The target is the sporulation initiation factor Spo0A C-terminal domain-containing protein from Ruminococcus sp.

Target sequence: MREKETKFMDEVIIYNEGELHYEITRILNSLCFSPKYDGFNYLREAVRIVFASDRLMTGISKTVYPLVAKRSGKTPAAVERGMRFAISRAWEISETESKLKIFGNRALDKNWVPTNGELIYSLVDRLCCEAMLDSERYL

Starting binder sequence: SIELEVRDERDYWAVFAQISAGDNIIYFRIPLPKRPGSTQESVFERIYRLLEDSLEMLKAGASFETIKRSFIRKHNQ

Predicted complex (target, then binder):
Amino acid sequence: MREKETKFMDEVIIYNEGELHYEITRILNSLCFSPKYDGFNYLREAVRIVFASDRLMTGISKTVYPLVAKRSGKTPAAVERGMRFAISRAWEISETESKLKIFGNRALDKNWVPTNGELIYSLVDRLCCEAMLDSERYL
Amino acid sequence: SIELEVRDERDYWAVFAQISAGDNIIYFRIPLPKRPGSTQESVFERIYRLLEDSLEMLKAGASFETIKRSFIRKHNQ
Repeated sequence: MREKETKFMDEVIIYNEGELHYEITRILNSLCFSPKYDGFNYLREAVRIVFASDRLMTGISKTVYPLVAKRSGKTPAAVERGMRFAISRAWEISETESKLKIFGNRALDKNWVPTNGELIYSLVDRLCCEAMLDSERYL
Repeated sequence: SIELEVRDERDYWAVFAQISAGDNIIYFRIPLPKRPGSTQESVFERIYRLLEDSLEMLKAGASFETIKRSFIRKHNQ
């Protein structure tokens, strides 16, 4: 039980590059994101960057977008728009149940669509939660 | 290479790290409860030594699972 373990839990979260890539892709697929949109790759890269140091979220437009843009050969504006578009398309298609698993009660509002930052932050949090479950199997 | 950041949160130290050898990169996130007498510097030094051990294992070709298990074991000591 997680509550039973919180007092002494060692919550070390460890991913190698391939495992991180795989898990981000799996979560995006579960939310019906499509790899045909540039925003898919932008979001995957952004989540990886923020996973390595979440202080970048304090200035996402000054830190995360330029880094993704540099790696993608695009502009920060194109990155921002591509992410927004990919999210909008995914939210039109994905089931409420899938959204609830990631966002909880916020997904009950049928008119709510996350911002780029909200999605990135929530995916990072989900990766941390899933890593804790896997660590329990190794203990 | 080793990148290590220790951030001072209210109730804990938030540790962010990565080690890399060639194309092999391992990412770490470690929330550490603050203990009396711990400092940002003391946490940094302790975690850095663990990361050095893990980096040497990575350079020697140890599998990710072996490195992960070894780090967790040493960290919990």

All structures and binding effects here are computed estimates that still await experimental confirmation.

Predicted binding to the target after p.Glu5His: improved. On the binder's first strand, Glu5 hydrogen-bonds to target Ser53 and forms a salt bridge with Arg55, whereas His5 only grazes Asp54. The binder repositions, gaining contacts through Pro31 and Pro33 but losing some through Phe16 and Ile25. Removing a negative charge near target Asp54 may help, though the contacts give no clear explanation. This candidate becomes the parent sequence.

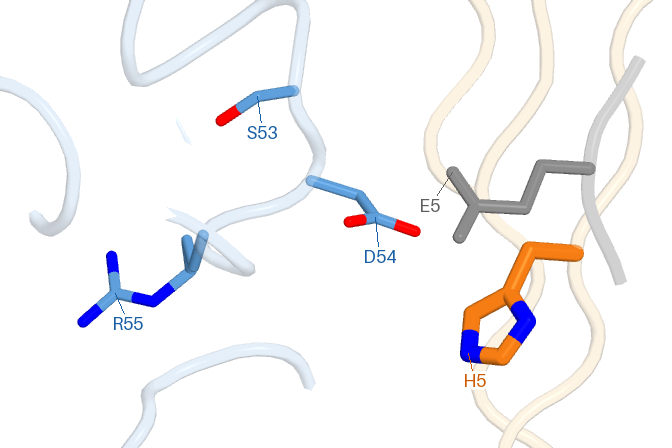
The p.Glu5His site beside target Ser53, Asp54 and Arg55, with the old side chain gray, the new one orange and target residues blue. Each close-up shows one of several predicted models, with close polar atoms joined by dashes; a bond that most other predictions lack is treated as absent in the text.

Modelled engagement of the target by the p.Phe16Trp variant persists essentially unchanged. On the binder's second strand, Phe16 lies against target Asp54 and Met132. The larger tryptophan keeps Asp54 and exchanges Met132 for Arg55 and Cys128, suggesting room for either ring. The parent sequence keeps phenylalanine.

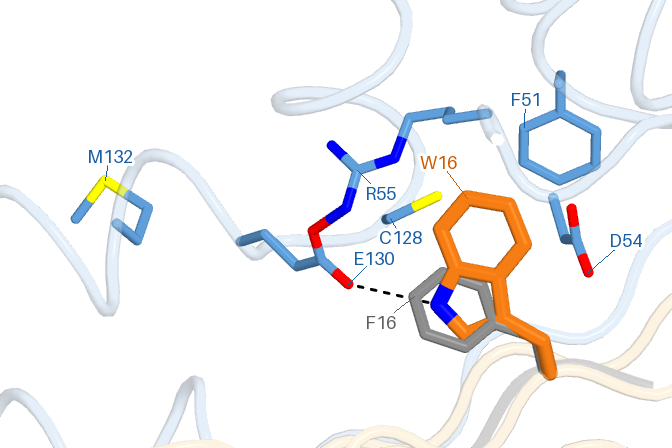
The p.Phe16Trp site with target Asp54, Arg55, Cys128 and Met132.

The predicted effect of p.Arg7Asn/p.Ile72Arg is unfavorable for binding. Binder position 7, on the first strand, barely reaches target Asp54 either way. On the second helix, Arg72 retains isoleucine's contact with target Ile14 and adds a hydrogen bond to the Val12 backbone. A charge may suit that nonpolar patch poorly, but either mutation could be responsible, and neither is kept.

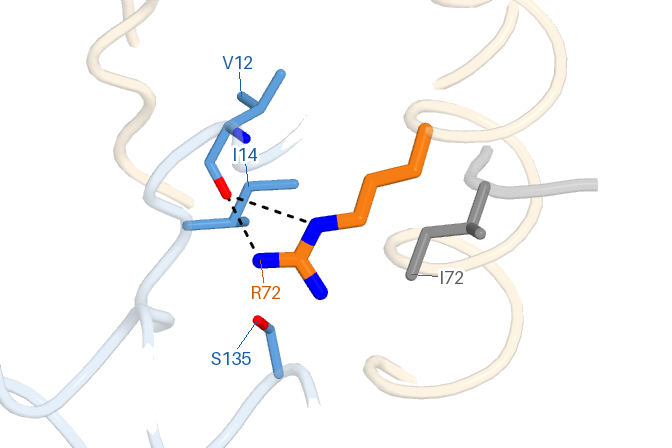
The p.Ile72Arg site with target Val12, Ile14 and Ser135.

Following p.Phe28His/p.Phe64Tyr, the modelled complex shows greatly impaired binding. Position 28, on the binder's third strand, still touches target Ile14. Tyr64, on the second helix, keeps phenylalanine's contacts and adds hydrogen bonds to target Glu19 and the backbone of Ile14 and Asn16. Both mutations bring polar atoms near Ile14, and shedding their water may cost more than the new bonds repay. The pair is dropped.

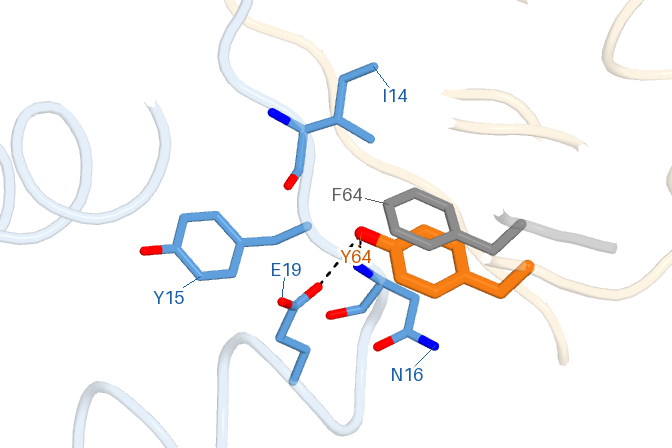
The p.Phe64Tyr site with target Ile14, Tyr15, Asn16 and Glu19.

The computed annotation for p.Tyr12Ser/p.Lys68Phe is strongly affinity-reducing. Tyr12, on the binder's second strand, touches target Met9 and Ala131 and hydrogen-bonds to the latter's backbone, while helical Lys68 rests on target Ile14. The variant cannot be placed reliably, so its contacts are unknown. Serine might leave a gap, or phenylalanine might crowd the interface. The parent sequence stands.

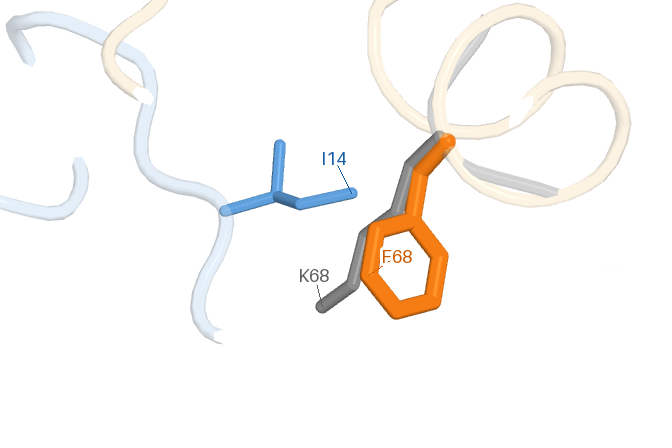
The p.Lys68Phe site near target Ile14, with the variant laid onto the parent's pose.

Variant p.Arg7Ser/p.Ile30Leu, modelled against the target, gives no real change in affinity. Ser7 loses arginine's faint contacts with target Asp54 and Leu56. On the third strand, Leu30 meets target Val12 just as isoleucine does, consistent with a nonpolar site accepting a similar side chain. Neither mutation is carried forward.

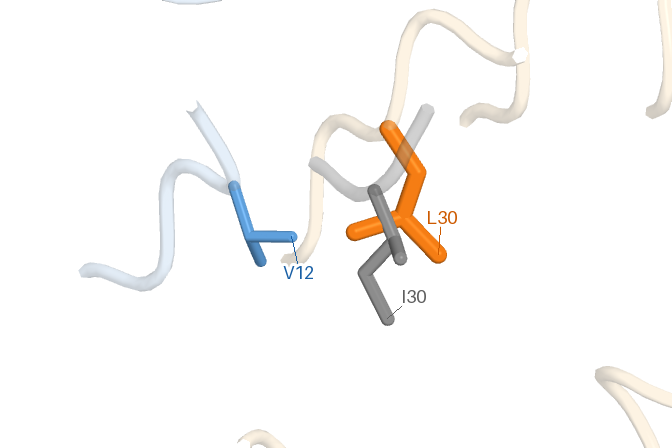
The p.Ile30Leu site with target Val12.

Predicted binding after p.Arg7Glu: reduced. Glu7 makes no lasting contact with the target, and binder Pro31 loses target Cys129. Reversing the charge near target Asp54 could be unfavorable, but arginine's contact is so slight that this remains a guess. Arg7 stays.

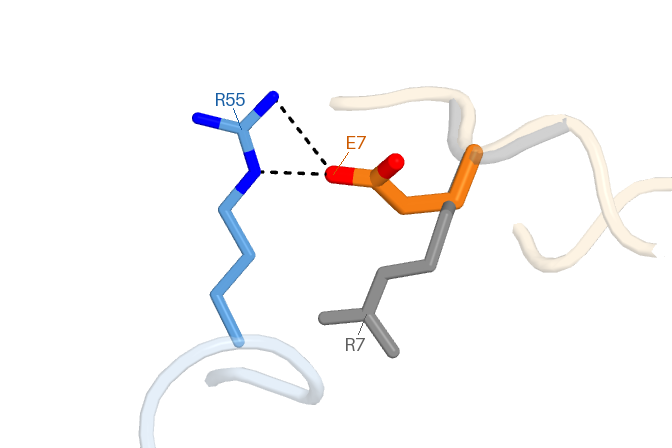
The p.Arg7Glu site near target Arg55, with the parent laid onto the new pose.

Modelled engagement by the p.Asp11Ala variant wanes. Neither side chain at this binder loop position holds a target contact, yet the binder moves, and its Arg29 leaves target Phe51 for Glu11 and Ile13. Aspartate often stabilizes turns, so the effect may be indirect. The mutation is dropped.

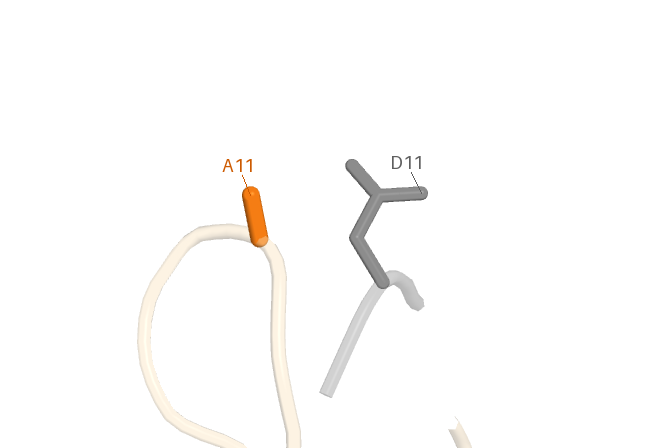
The p.Asp11Ala site, with the parent laid onto the new pose and no target residue close enough to draw.

For p.Gln18Glu, the computed effect is unfavorable for binding. Gln18, on the binder's second strand, brushes target Ala52, and glutamate loses even that. The binder shifts, with Ile25 and Phe64 giving up nonbonded contacts to target Glu17 and Glu19, although Ile25 regains a backbone hydrogen bond. Another negative charge may be unwelcome on this acidic surface. Gln18 remains.

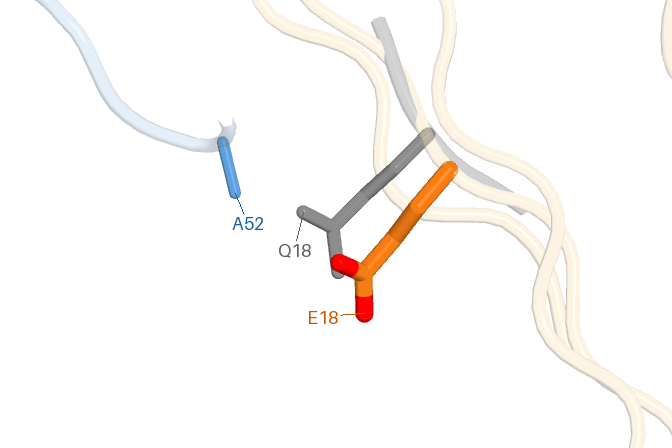
The p.Gln18Glu site with target Ala52.

Following p.Pro31Arg/p.Leu32Ile, the complex is predicted to show improved binding. On the binder's third strand, Pro31 touches target Met9, Asp10, Cys129 and Ala131, while Leu32 has no regular partner. Arg31 instead forms a backbone hydrogen bond with target Glu11, and Ile32 reaches Asp10. As the binder resettles, Ile25 and Arg29 gain hydrogen bonds to the backbone of target Glu17 and Val50, respectively.

Proline lacks a backbone NH, and isoleucine favors strands, so both mutations could help extend the pairing between the chains. Their contributions cannot be separated. Both join His5 in the parent sequence.

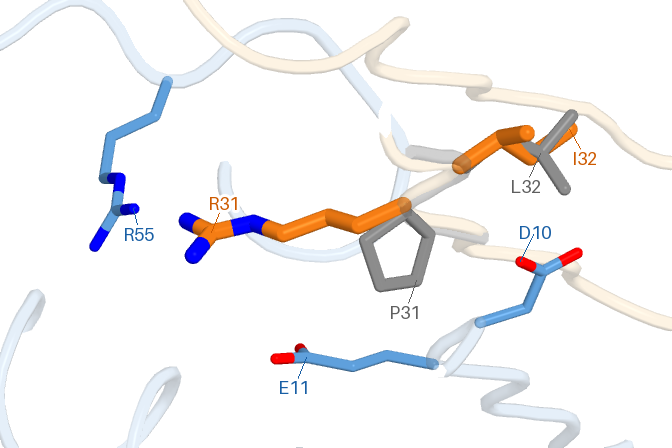
The p.Pro31Arg/p.Leu32Ile sites with target Asp10, Glu11 and Arg55, with the previous parent laid onto the new pose.

The predicted annotation for p.Ile25Thr/p.Glu65Gln is affinity-reducing. Thr25, on the third strand, preserves the backbone bond to target Glu17. Gln65, however, loses glutamate's hydrogen bond to target Tyr138, and binder Lys68, Ile72 and Asn76 lose contacts with Tyr138 or Leu139. This suggests a loosened second helix, though threonine may also contribute. Neither is kept.

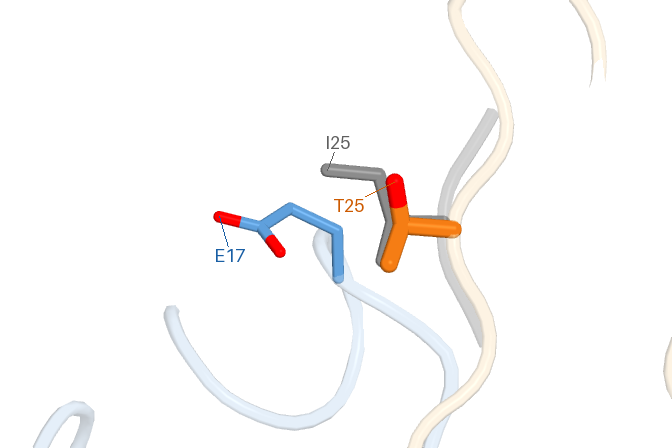
The p.Ile25Thr site with target Glu17.

Variant p.Arg7Ile brings a computed loss in affinity. Arg7 now skims target Asp54 and Arg55, isoleucine skims only Arg55, and binder Pro33 loses target Met9. Since serine is tolerated alongside p.Ile30Leu, a simple need for positive charge is doubtful, and these faint contacts do not explain the loss. Arg7 stays.

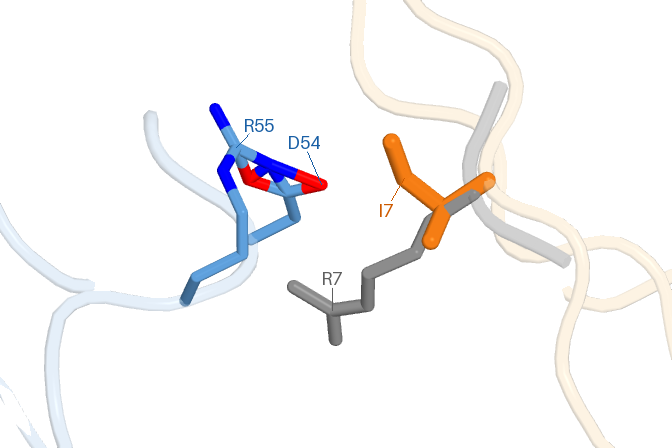
The p.Arg7Ile site with target Asp54 and Arg55.

Predicted binding after p.Tyr27Ile: reduced. Tyr27, on the binder's third strand, hydrogen-bonds to target Glu17 and lies against Leu20, Phe51 and Ala52. Isoleucine keeps the backbone bond to target Tyr15 and the contacts with Phe51 and Ala52, but loses Glu17 and Leu20. The site appears to favor a long ring with a polar tip, and tyrosine is retained.

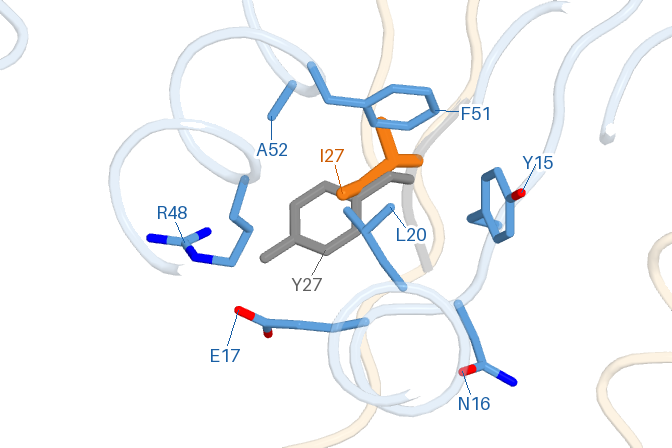
The p.Tyr27Ile site with target Tyr15, Glu17, Leu20, Phe51 and Ala52.

Modelled engagement by the p.Ile30Tyr/p.Arg31Tyr variant wanes sharply. Tyr30 still meets target Val12, but Tyr31 loses the backbone bond to Glu11 and only grazes Phe8, Met9 and Asp10. Binder Ile32, Pro33 and Arg35 all lose target Asp10. The bulky rings may together pry this end of the strand away. Both are discarded.

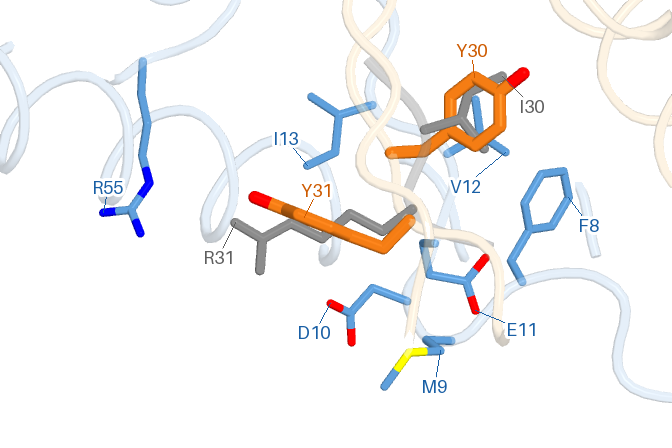
The p.Ile30Tyr/p.Arg31Tyr sites with the target stretch from Phe8 to Ile13.

The predicted effect of p.His75Arg/p.Asn76Lys is unfavorable for binding. At the end of the binder's second helix, His75 hydrogen-bonds to target Asp10 and touches Val12. Arg75 forms a salt bridge with Asp10 but loses Val12, while Lys76 keeps asparagine's contact with target Leu139. Binder Ile32 and Arg35 lose Asp10, so the new bridge may merely displace an existing one. The parent sequence is unchanged.

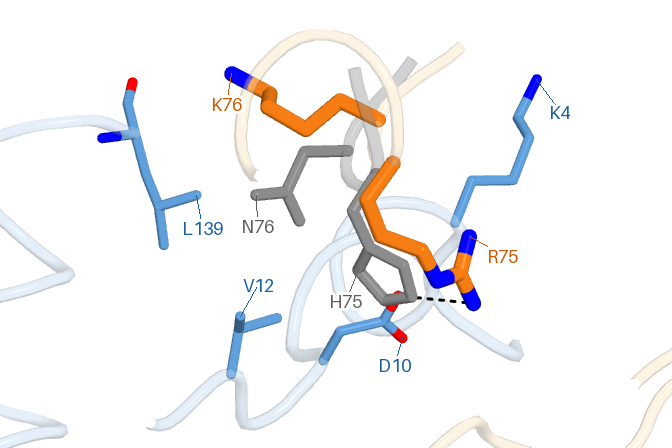
The p.His75Arg/p.Asn76Lys sites with target Asp10, Val12 and Leu139.

Following p.Arg29Phe, the modelled complex shows severely impaired binding. Arg29, on the binder's third strand, touches target Phe51 and Cys128 and hydrogen-bonds to the backbone of Val50 and Phe51. Phenylalanine preserves the strand pairing with target Ile13 and the Cys128 contact, but its ring cannot donate those hydrogen bonds, which probably explains much of the loss. Binder Tyr27 also loses Phe51, and Glu65 loses its bond to target Tyr138. Arg29 stays.

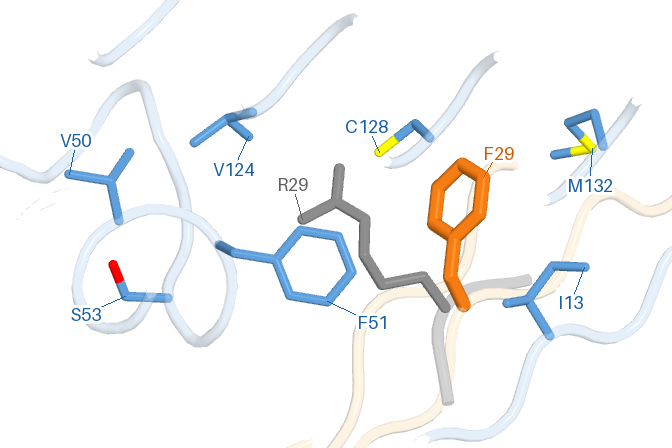
The p.Arg29Phe site with target Ile13, Val50, Phe51 and Cys128.

The best design is p.Glu5His/p.Pro31Arg/p.Leu32Ile, which has a confidently modelled interface and is predicted to bind far better than the starting binder.

Final binder sequence: SIELHVRDERDYWAVFAQISAGDNIIYFRIRIPKRPGSTQESVFERIYRLLEDSLEMLKAGASFETIKRSFIRKHNQ

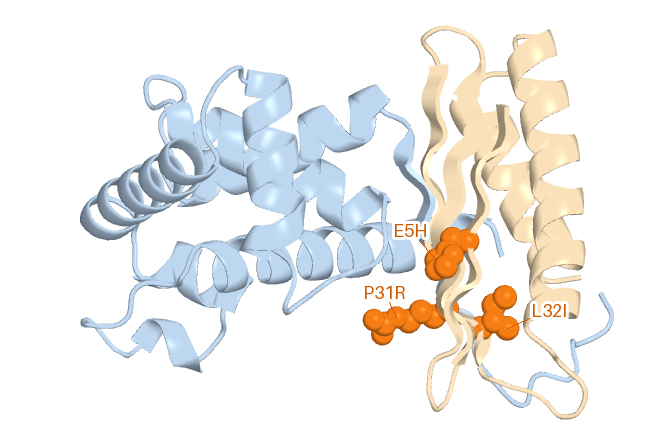
The whole final complex, with the target pale blue, the binder pale orange and the mutated side chains as orange spheres.

The predictions favor a binder that pairs a strand with the target, with backbone bonds from binder positions 25, 27, 29 and 31 to target Glu17, Tyr15, Ile13 and Glu11. Tyrosine suits position 27, spanning target Leu20 and Phe51 while reaching Glu17, and arginine suits position 29, donating hydrogen bonds to the target backbone. Arg31 with Ile32 is preferred to the original proline and leucine, and histidine to glutamate at position 5.

Target Val12 and Ile14 appear to want nonpolar cover from binder Phe28, Ile30, Phe64, Phe71 and Ile72. Binder Glu65 supplies a hydrogen-bond acceptor for target Tyr138, and Arg35 and His75 offer polar partners to target Asp10.

The modelled results argue against added negative charge at binder positions 7 and 18, removing Asp11 from its loop, and trading away the polar tips at 27 and 29. Less certainly, because the mutations come in pairs, they discourage polar replacements around target Ile14 and bulky rings at binder positions 30 and 31.